Q: What surface of the target does the binder cover?

A: The minibinder lies along exposed strands of the chemotaxis protein CheW from Piscirickettsiaceae, where valines sit among charged side chains. All structures and outcomes here come from computation, with no experiment behind them.

Q: Here is the target: MMNQISSIRMSENDDEGFSSVTVRCVLFQLDSEVYGINVKKVREVLRVGQIREVPGASRNVIGVINVRGVIVTVVDGRGVYNLPAKKTDDDSRIVIIEIDDDTSVGLMVDRVIEVKDIPESCVDLMAENREGRSAYIQGVAHYQDNVIVLVDTDVMFSNAR

And the starting binder, our first parent sequence: ELRELRELAQPLFERYLERYGEEDAEFEVFRFDGRFYLMLRNSNGEIIDFLRIKDPDDAREFFERR

Folding the sequences together gives this model.
Amino acid sequence: MMNQISSIRMSENDDEGFSSVTVRCVLFQLDSEVYGINVKKVREVLRVGQIREVPGASRNVIGVINVRGVIVTVVDGRGVYNLPAKKTDDDSRIVIIEIDDDTSVGLMVDRVIEVKDIPESCVDLMAENREGRSAYIQGVAHYQDNVIVLVDTDVMFSNAR
Amino acid sequence: ELRELRELAQPLFERYLERYGEEDAEFEVFRFDGRFYLMLRNSNGEIIDFLRIKDPDDAREFFERR
């Protein structure tokens, strides 16, 4: 149990002493569902600004943005998961995801929730050769009465280049 | 080191608050798997901004860019 004495000071954000059997994820929301992505894959979360549209881009590509001199393709998260479209608002964010050492892709999401440590014992991986359309899903976690869809970034953005 | 990053970020965060007059934001730094991270959270605890830190200039840019 953590006691908060001051809301502007942080006493413990160190991974020291915690079990190595957890996965630290950035949680975000698309529609009514919560998604998680391994924090190691996240470079940055940005507010949605101007996005330059790219004529002829594939269906889920919104456009490109300039992130400190690097052009990053932005993909519509709702489109990737076949969810109803939604106009961006003040809660919308772009999650900058590392695909490899030199390549990042932006995923537009409804909002970013928190960074959470999820016990591996709560994770059901889809490495059982489940056939179908959910190749973008690494697994599902059931934790604290929440269902968290764990994203497989390597598969999701294989054609984003 | 995490303590050094927090000490660097604290005055940058305080100047950020003065510029925007916001009393509800908090910043948080943590180390995970050999990497350092910095994020801003609103009064509801939700993430406003987030950045993986590779060097001290990243922290400076994080607050000055915002």
């Amino acid at each position: 149990m953590m006691n908060q004495i001051s809301s502007i000071r942080m006493s413990e954000n160190d991974d020291e002493g915690f079990s190595s059997v957890t996965v630290r994820c950035v949680l975000f929301q698309l529609d009514s569902e919560v998604y998680g992505i391994n924090v190691k894959k996240v470079r940055e979360v940005l507010r949605v600004g101007q996005i330059r549209e790219v004529p002829g881009a594939s269906r889920n590509v919104i456009g490109v943005i300039n992130v400190r001199g690097v052009i990053v393709t932005v993909v519509d998260g709702r489109g990737v998961y076949n969810l109803p479209a939604k106009k961006t608002d003040d809660d919308s964010r772009i999650v900058i995801i590392e695909i490899d050492d030199d390549t990042s892709v932006g995923l537009m999401v409804d909002r970013v929730i928190e960074v959470k440590d999820i016990p591996e014992s709560c994770v059901d991986l889809m490495a059982e050769n489940r056939e179908g359309r959910s190749a973008y899903i690494q697994g599902v976690a059931h934790y604290q009465d929440n269902v968290i869809v764990l994203v497989d970034t390597d598969v999701m953005f294989s054609n984003a280049r | 080191e995490l303590r050094e990053l927090r000490e660097l970020a604290q005055p940058l965060f305080e100047r950020y608050l003065e510029r925007y007059g916001e009393e509800d934001a908090e910043f948080e730094v943590f180390r995970f798997d050999g990497r350092f991270y910095l994020m801003l959270r609103n009064s509801n605890g939700e993430i406003i901004d987030f950045l993986r830190i590779k060097d001290p200039d990243d922290a400076r840019e994080f607050f000055e860019r915002r």

What does F to Y at binder position 50 do?

A: Computed binding goes down. The binder's strand residue F50 nestles against target V39, V42, E44 and V45, while the variant cannot be placed reliably. A hydroxyl probably suits this greasy patch poorly.

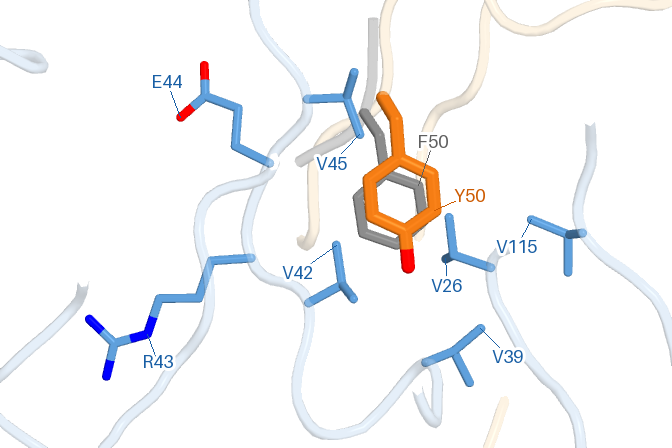
F to Y at position 50 near target V39, V42 and V45, with old side chains gray, new ones orange and target residues blue. In every panel, a dashed line is a polar contact in that particular model; a bond that most other predictions lack is treated as absent in the text.

Q: What about E to L at position 28?

A: The variant underperforms in silico, with an uncertain placement. Binder E28, in the first strand, has no lasting target contact, so the contacts offer no explanation.

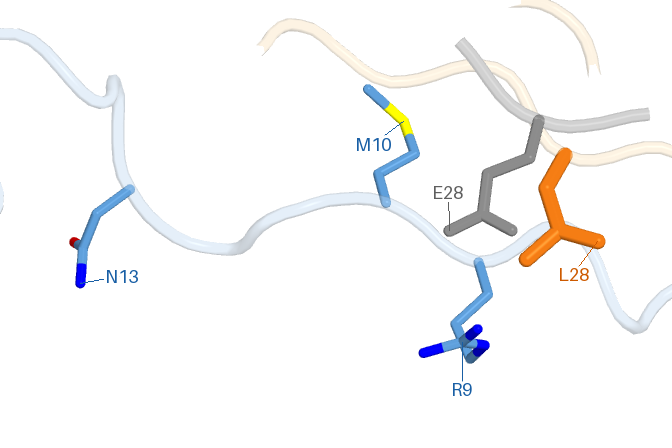
E to L at position 28, with target R9, M10 and N13.

Q: And F to Y at position 30?

A: This is predicted to weaken binding. Binder F30 only grazes target R24 and V115, and with tyrosine no dependable arrangement emerges, leaving the cause unclear.

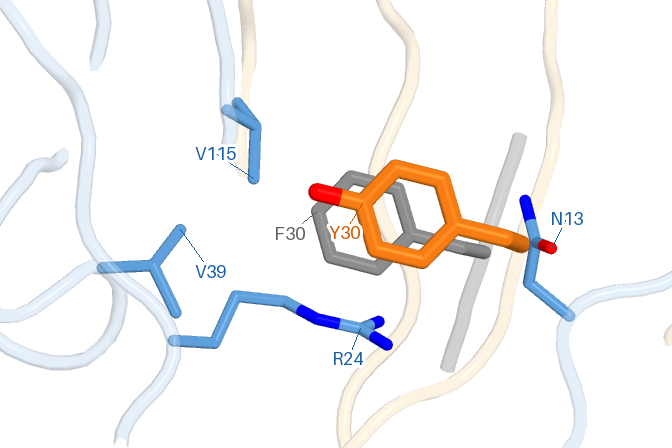
F to Y at position 30, with target R24 and V115.

Q: Suppose F to S at position 32 comes with R to K at position 52.

A: Computed binding holds about level, so the parent sequence stays. Serine gives up most of the ring's packing on target R24, V39 and K40. Lysine keeps arginine's backbone hydrogen bonds and salt bridge to target E98. New packing by binder F30 and F50 may offset the losses.

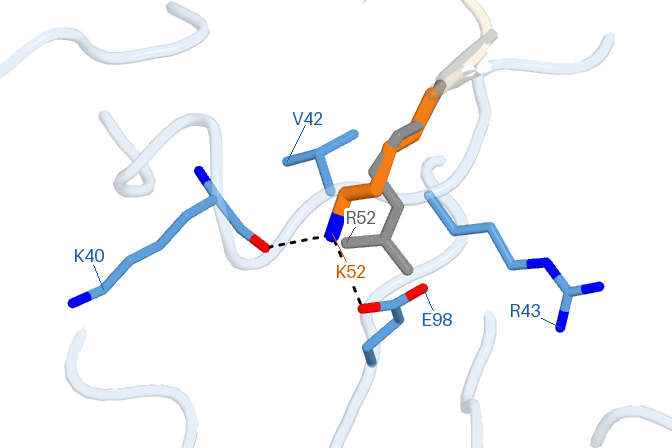
R to K at position 52, with target K40, R43 and E98.

Q: How about Y to R at position 37 with L to A at position 51?

A: The variant is less likely to bind, by the model, and its position is unresolved. Binder Y37 rested on target V39, and binder L51 on target E44. Losing either packing contact could be responsible.

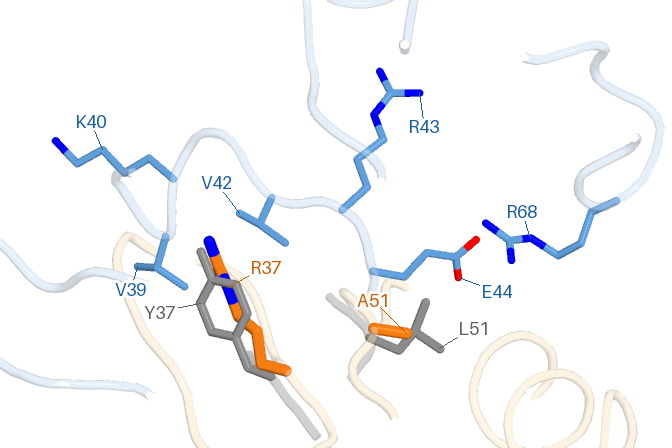
Y to R at position 37 and L to A at position 51, with target V39 and E44.

Q: What happens with D to M at position 49?

A: It is predicted to boost binding and enters the parent sequence. The salt bridge to target R47 disappears, and methionine merely brushes target V45. However, the binder shifts: its Y20 meets target R47, and its E26 and F27 engage target R9. That rearrangement may explain the gain.

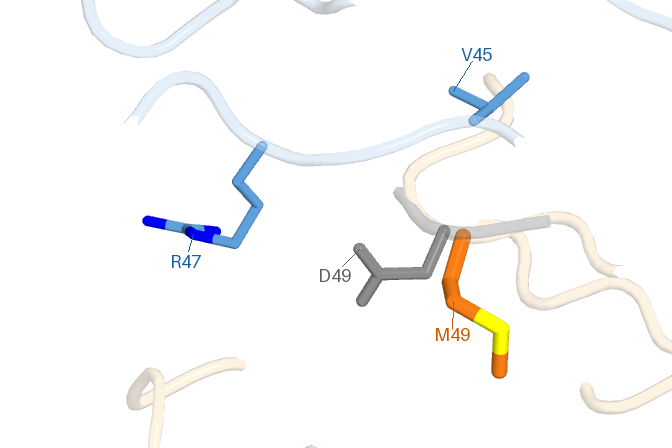
D to M at position 49, with target V45 and R47.

Q: Take L to H at position 17 with Y to V at position 37.

A: Computed binding goes down sharply, and no credible complex emerges. Binder L17, in the first helix, lay against target I5 and I8, and binder Y37 against target V39. A more polar residue at one site or a shorter one at the other could undo that packing.

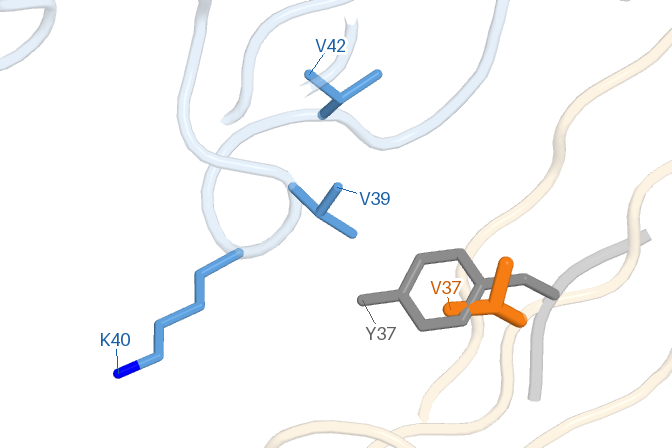
Y to V at position 37, with target V39, K40 and V42.

Q: What about F to Y at both positions 50 and 62?

A: The pair underperforms in silico. Binder Y50 hydrogen-bonds to the backbone of target V39 but loses packing on that residue and target V115. Binder Y62, in the second helix, gains a hydrogen bond to target E44 and leans on target R68. The new bonds apparently do not compensate.

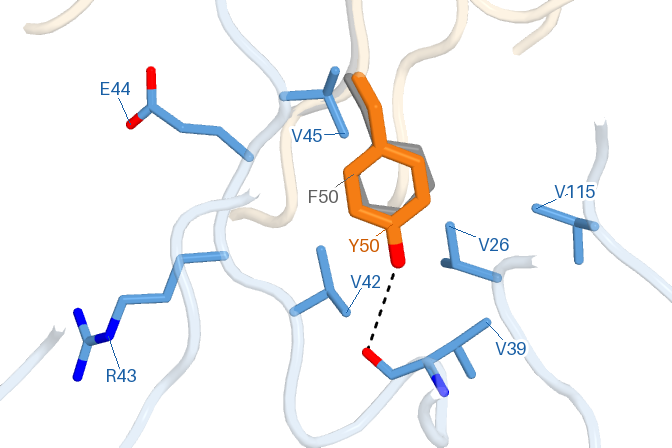
F to Y at position 50, with target V26, V39 and V115.

Q: And E to K at position 23?

A: Predicted binding barely moves, and the mutation is not kept. This binder loop residue loses a backbone hydrogen bond to target S6, which seems dispensable.

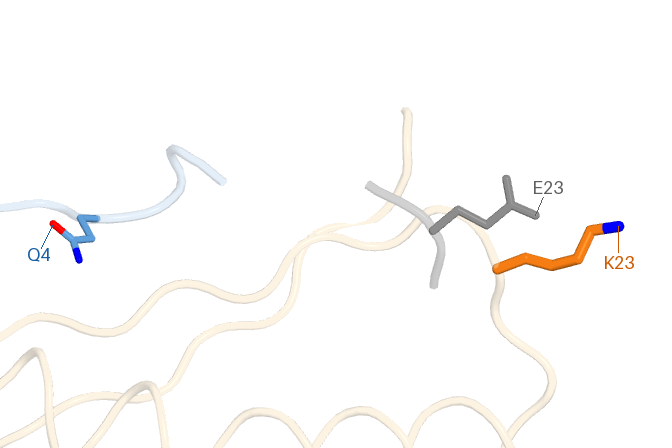
E to K at position 23, with target Q4.

Q: How does L to P at position 2 fare with F to Y at position 50?

A: Together they are predicted to diminish binding. Proline loses leucine's contact with target E12 and may disturb the helix, while tyrosine again lets go of target V39 and V115. Every variant with Y50 has fared worse, though proline may contribute here.

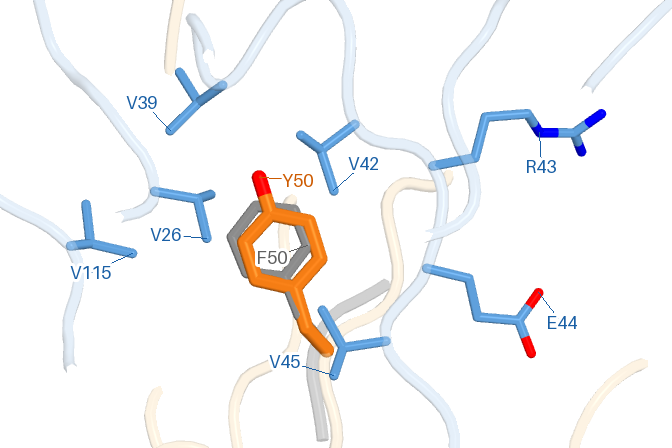
F to Y at position 50, with target V39, V45 and V115.

Q: Consider E to D at position 46 with F to M at position 50.

A: This variant outperforms the parent sequence in silico and replaces it. The shorter loop acid keeps its salt bridge to target R111 while escaping the like-charged target D91. Methionine packs more narrowly, on target V26 and V45, and binder F30 settles on target V115. Less repulsion or a more flexible fit could help, but neither mutation is isolated.

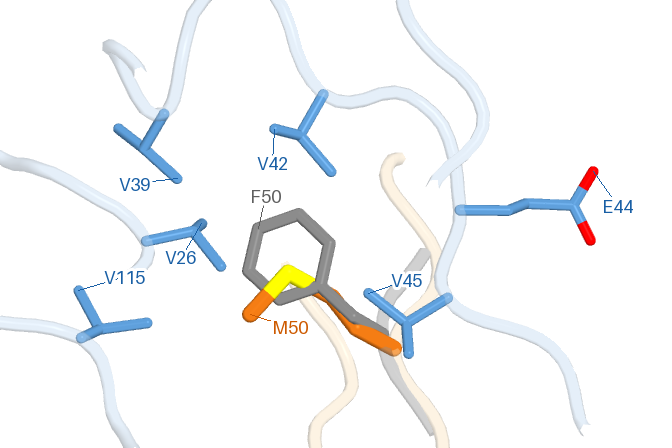
F to M at position 50, with target V26, V45 and V115.

Q: What does E to A at position 64 do?

A: Computed binding is essentially unchanged, and the parent sequence stands. Neither side chain at this helix position holds a contact with the target.

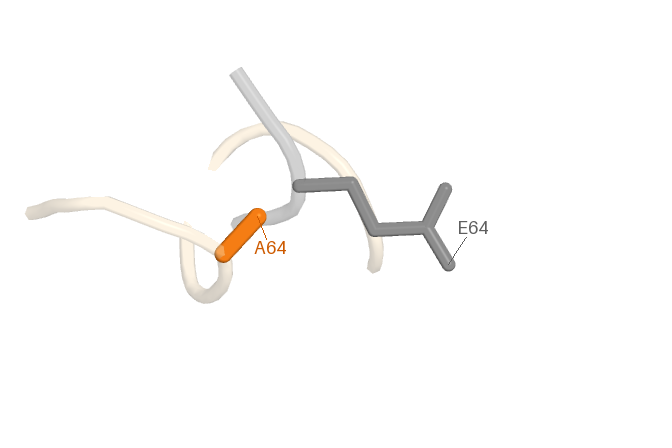
E to A at position 64, with no target residue close enough to draw.

Q: And L to M at position 51?

A: The mutation is predicted to strengthen binding and is carried forward. Both strand residues lie against target E44, but the binder repositions, bringing its Y16 to hydrogen-bond with target R47 and its E61 against target R68. The unbranched side chain may permit this seating.

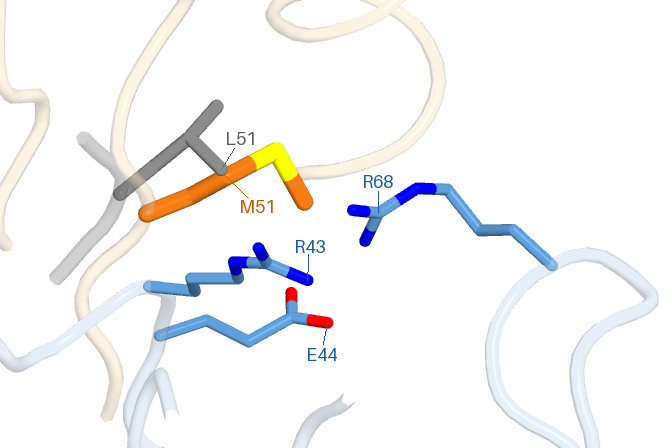
L to M at position 51, with target R43, E44 and R68.

Q: What about E to W at position 22?

A: By the model, this variant is less likely to bind. Binder E22 forms a salt bridge from its loop to target R47, whereas tryptophan finds no stable partner and the binder moves. The lost charge pair is a plausible cause.

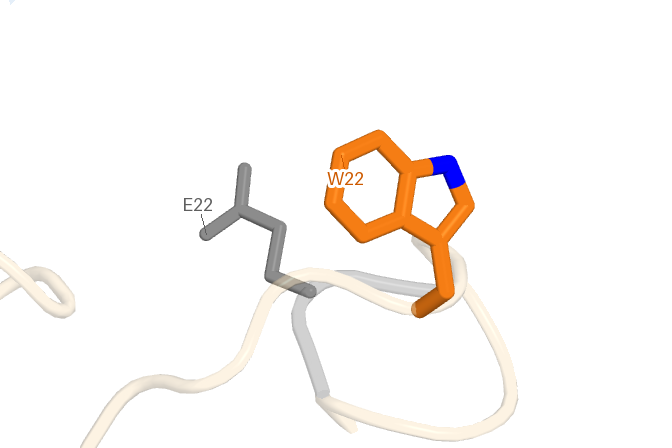
E to W at position 22, with the old binder laid onto the new pose and no target residue close enough to draw.

Q: How does F to H at position 32 fare?

A: It leaves computed binding much the same and is not adopted. Histidine still sits on target R24 and V39, trading contact with target K40 for a hydrogen bond to target D15.

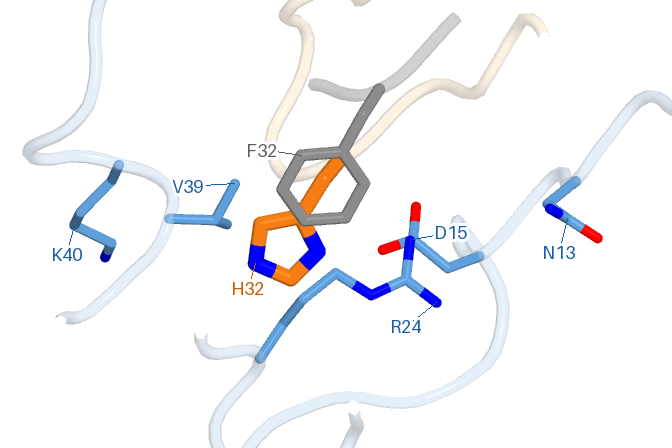
F to H at position 32, with target D15, R24, V39 and K40.

Q: And M to R at position 50?

A: It is predicted to weaken binding greatly. Binder M50 packs against target V42 and V45, while the arginine variant has no trustworthy placement. Burying a charge among valines is probably costly.

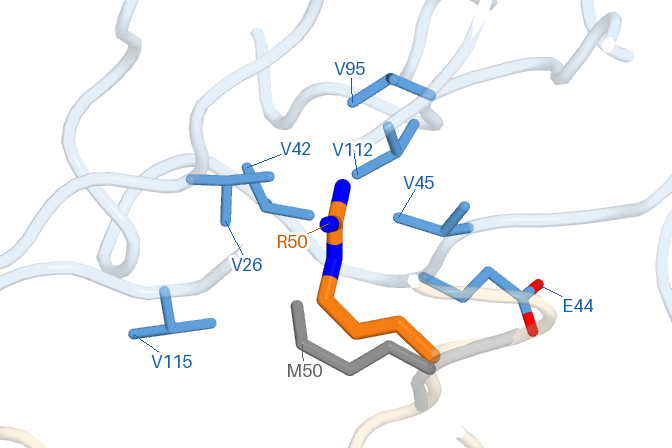
M to R at position 50 near target V42 and V45, with the variant laid onto the earlier design's pose.

Q: Suppose F to Y at position 32 joins R to A at position 35.

A: Computed binding goes down. Tyrosine keeps the ring's packing and adds a hydrogen bond to the backbone of target R24, while alanine loses arginine's faint contact with target E98. The binder shifts, parting its Y16 from target R47 and its E61 from target R68. Either mutation could be responsible.

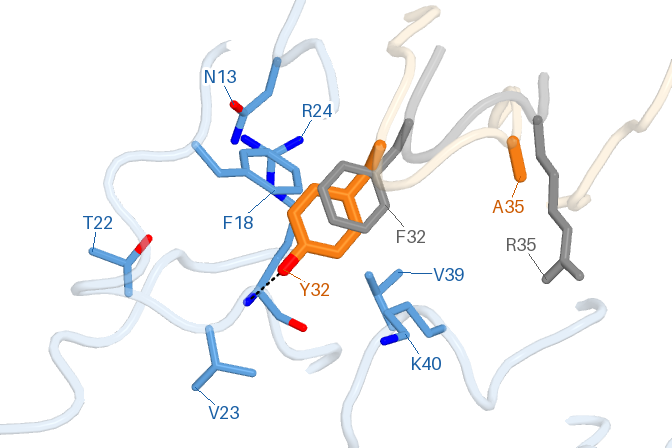
F to Y at position 32 and R to A at position 35, with target R24, V39 and K40.

Q: What about F to H at position 32 with A to V at position 59?

A: The variant is more likely to bind, by the model, and becomes the parent sequence. Histidine rests on target R24 and V39, and as the binder shifts, its R35 hydrogen-bonds to the backbone of target K40. Histidine alone made little difference, which implicates V59, alone or in combination. That helix residue has no lasting target contact, so its effect is presumably indirect.

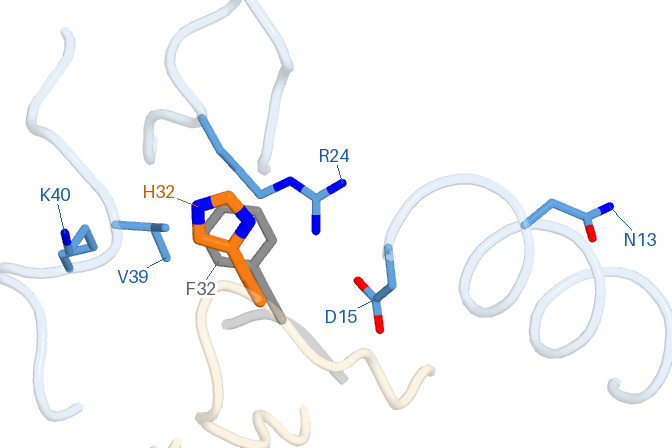
F to H at position 32, with target R24 and V39.

Q: Which design is best overall?

A: That last variant, which far outperforms the starting binder in silico and has a confidently predicted interface: ELRELRELAQPLFERYLERYGEEDAEFEVFRHDGRFYLMLRNSNGDIIMMMRIKDPDDVREFFERR

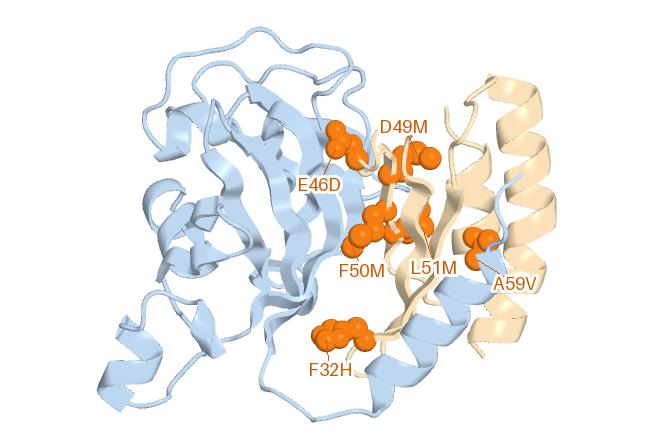
The final complex, with the target pale blue, the binder pale orange and changed side chains as orange spheres.

Q: What does this target want from a binder?

A: The predictions favor a binder strand whose positions 50 and 52 pair with the backbone of target V45 and R43. They favor a nonpolar side chain at 50, with methionine in the best design, and methionine at 49 and 51. Binder F30, Y37 and M39 supply further packing on target V39 and V115, while position 32 tolerates some variety.

Around that core, the best design sets an acid at 46 against target R111, another at 61 against target R68, and a base at 52 against target E98. The predictions argue against tyrosine or arginine at 50, tyrosine at 30, leucine at 28 and tryptophan at 22. Replacing Y37 also looks risky, though it only ever changes alongside another mutation.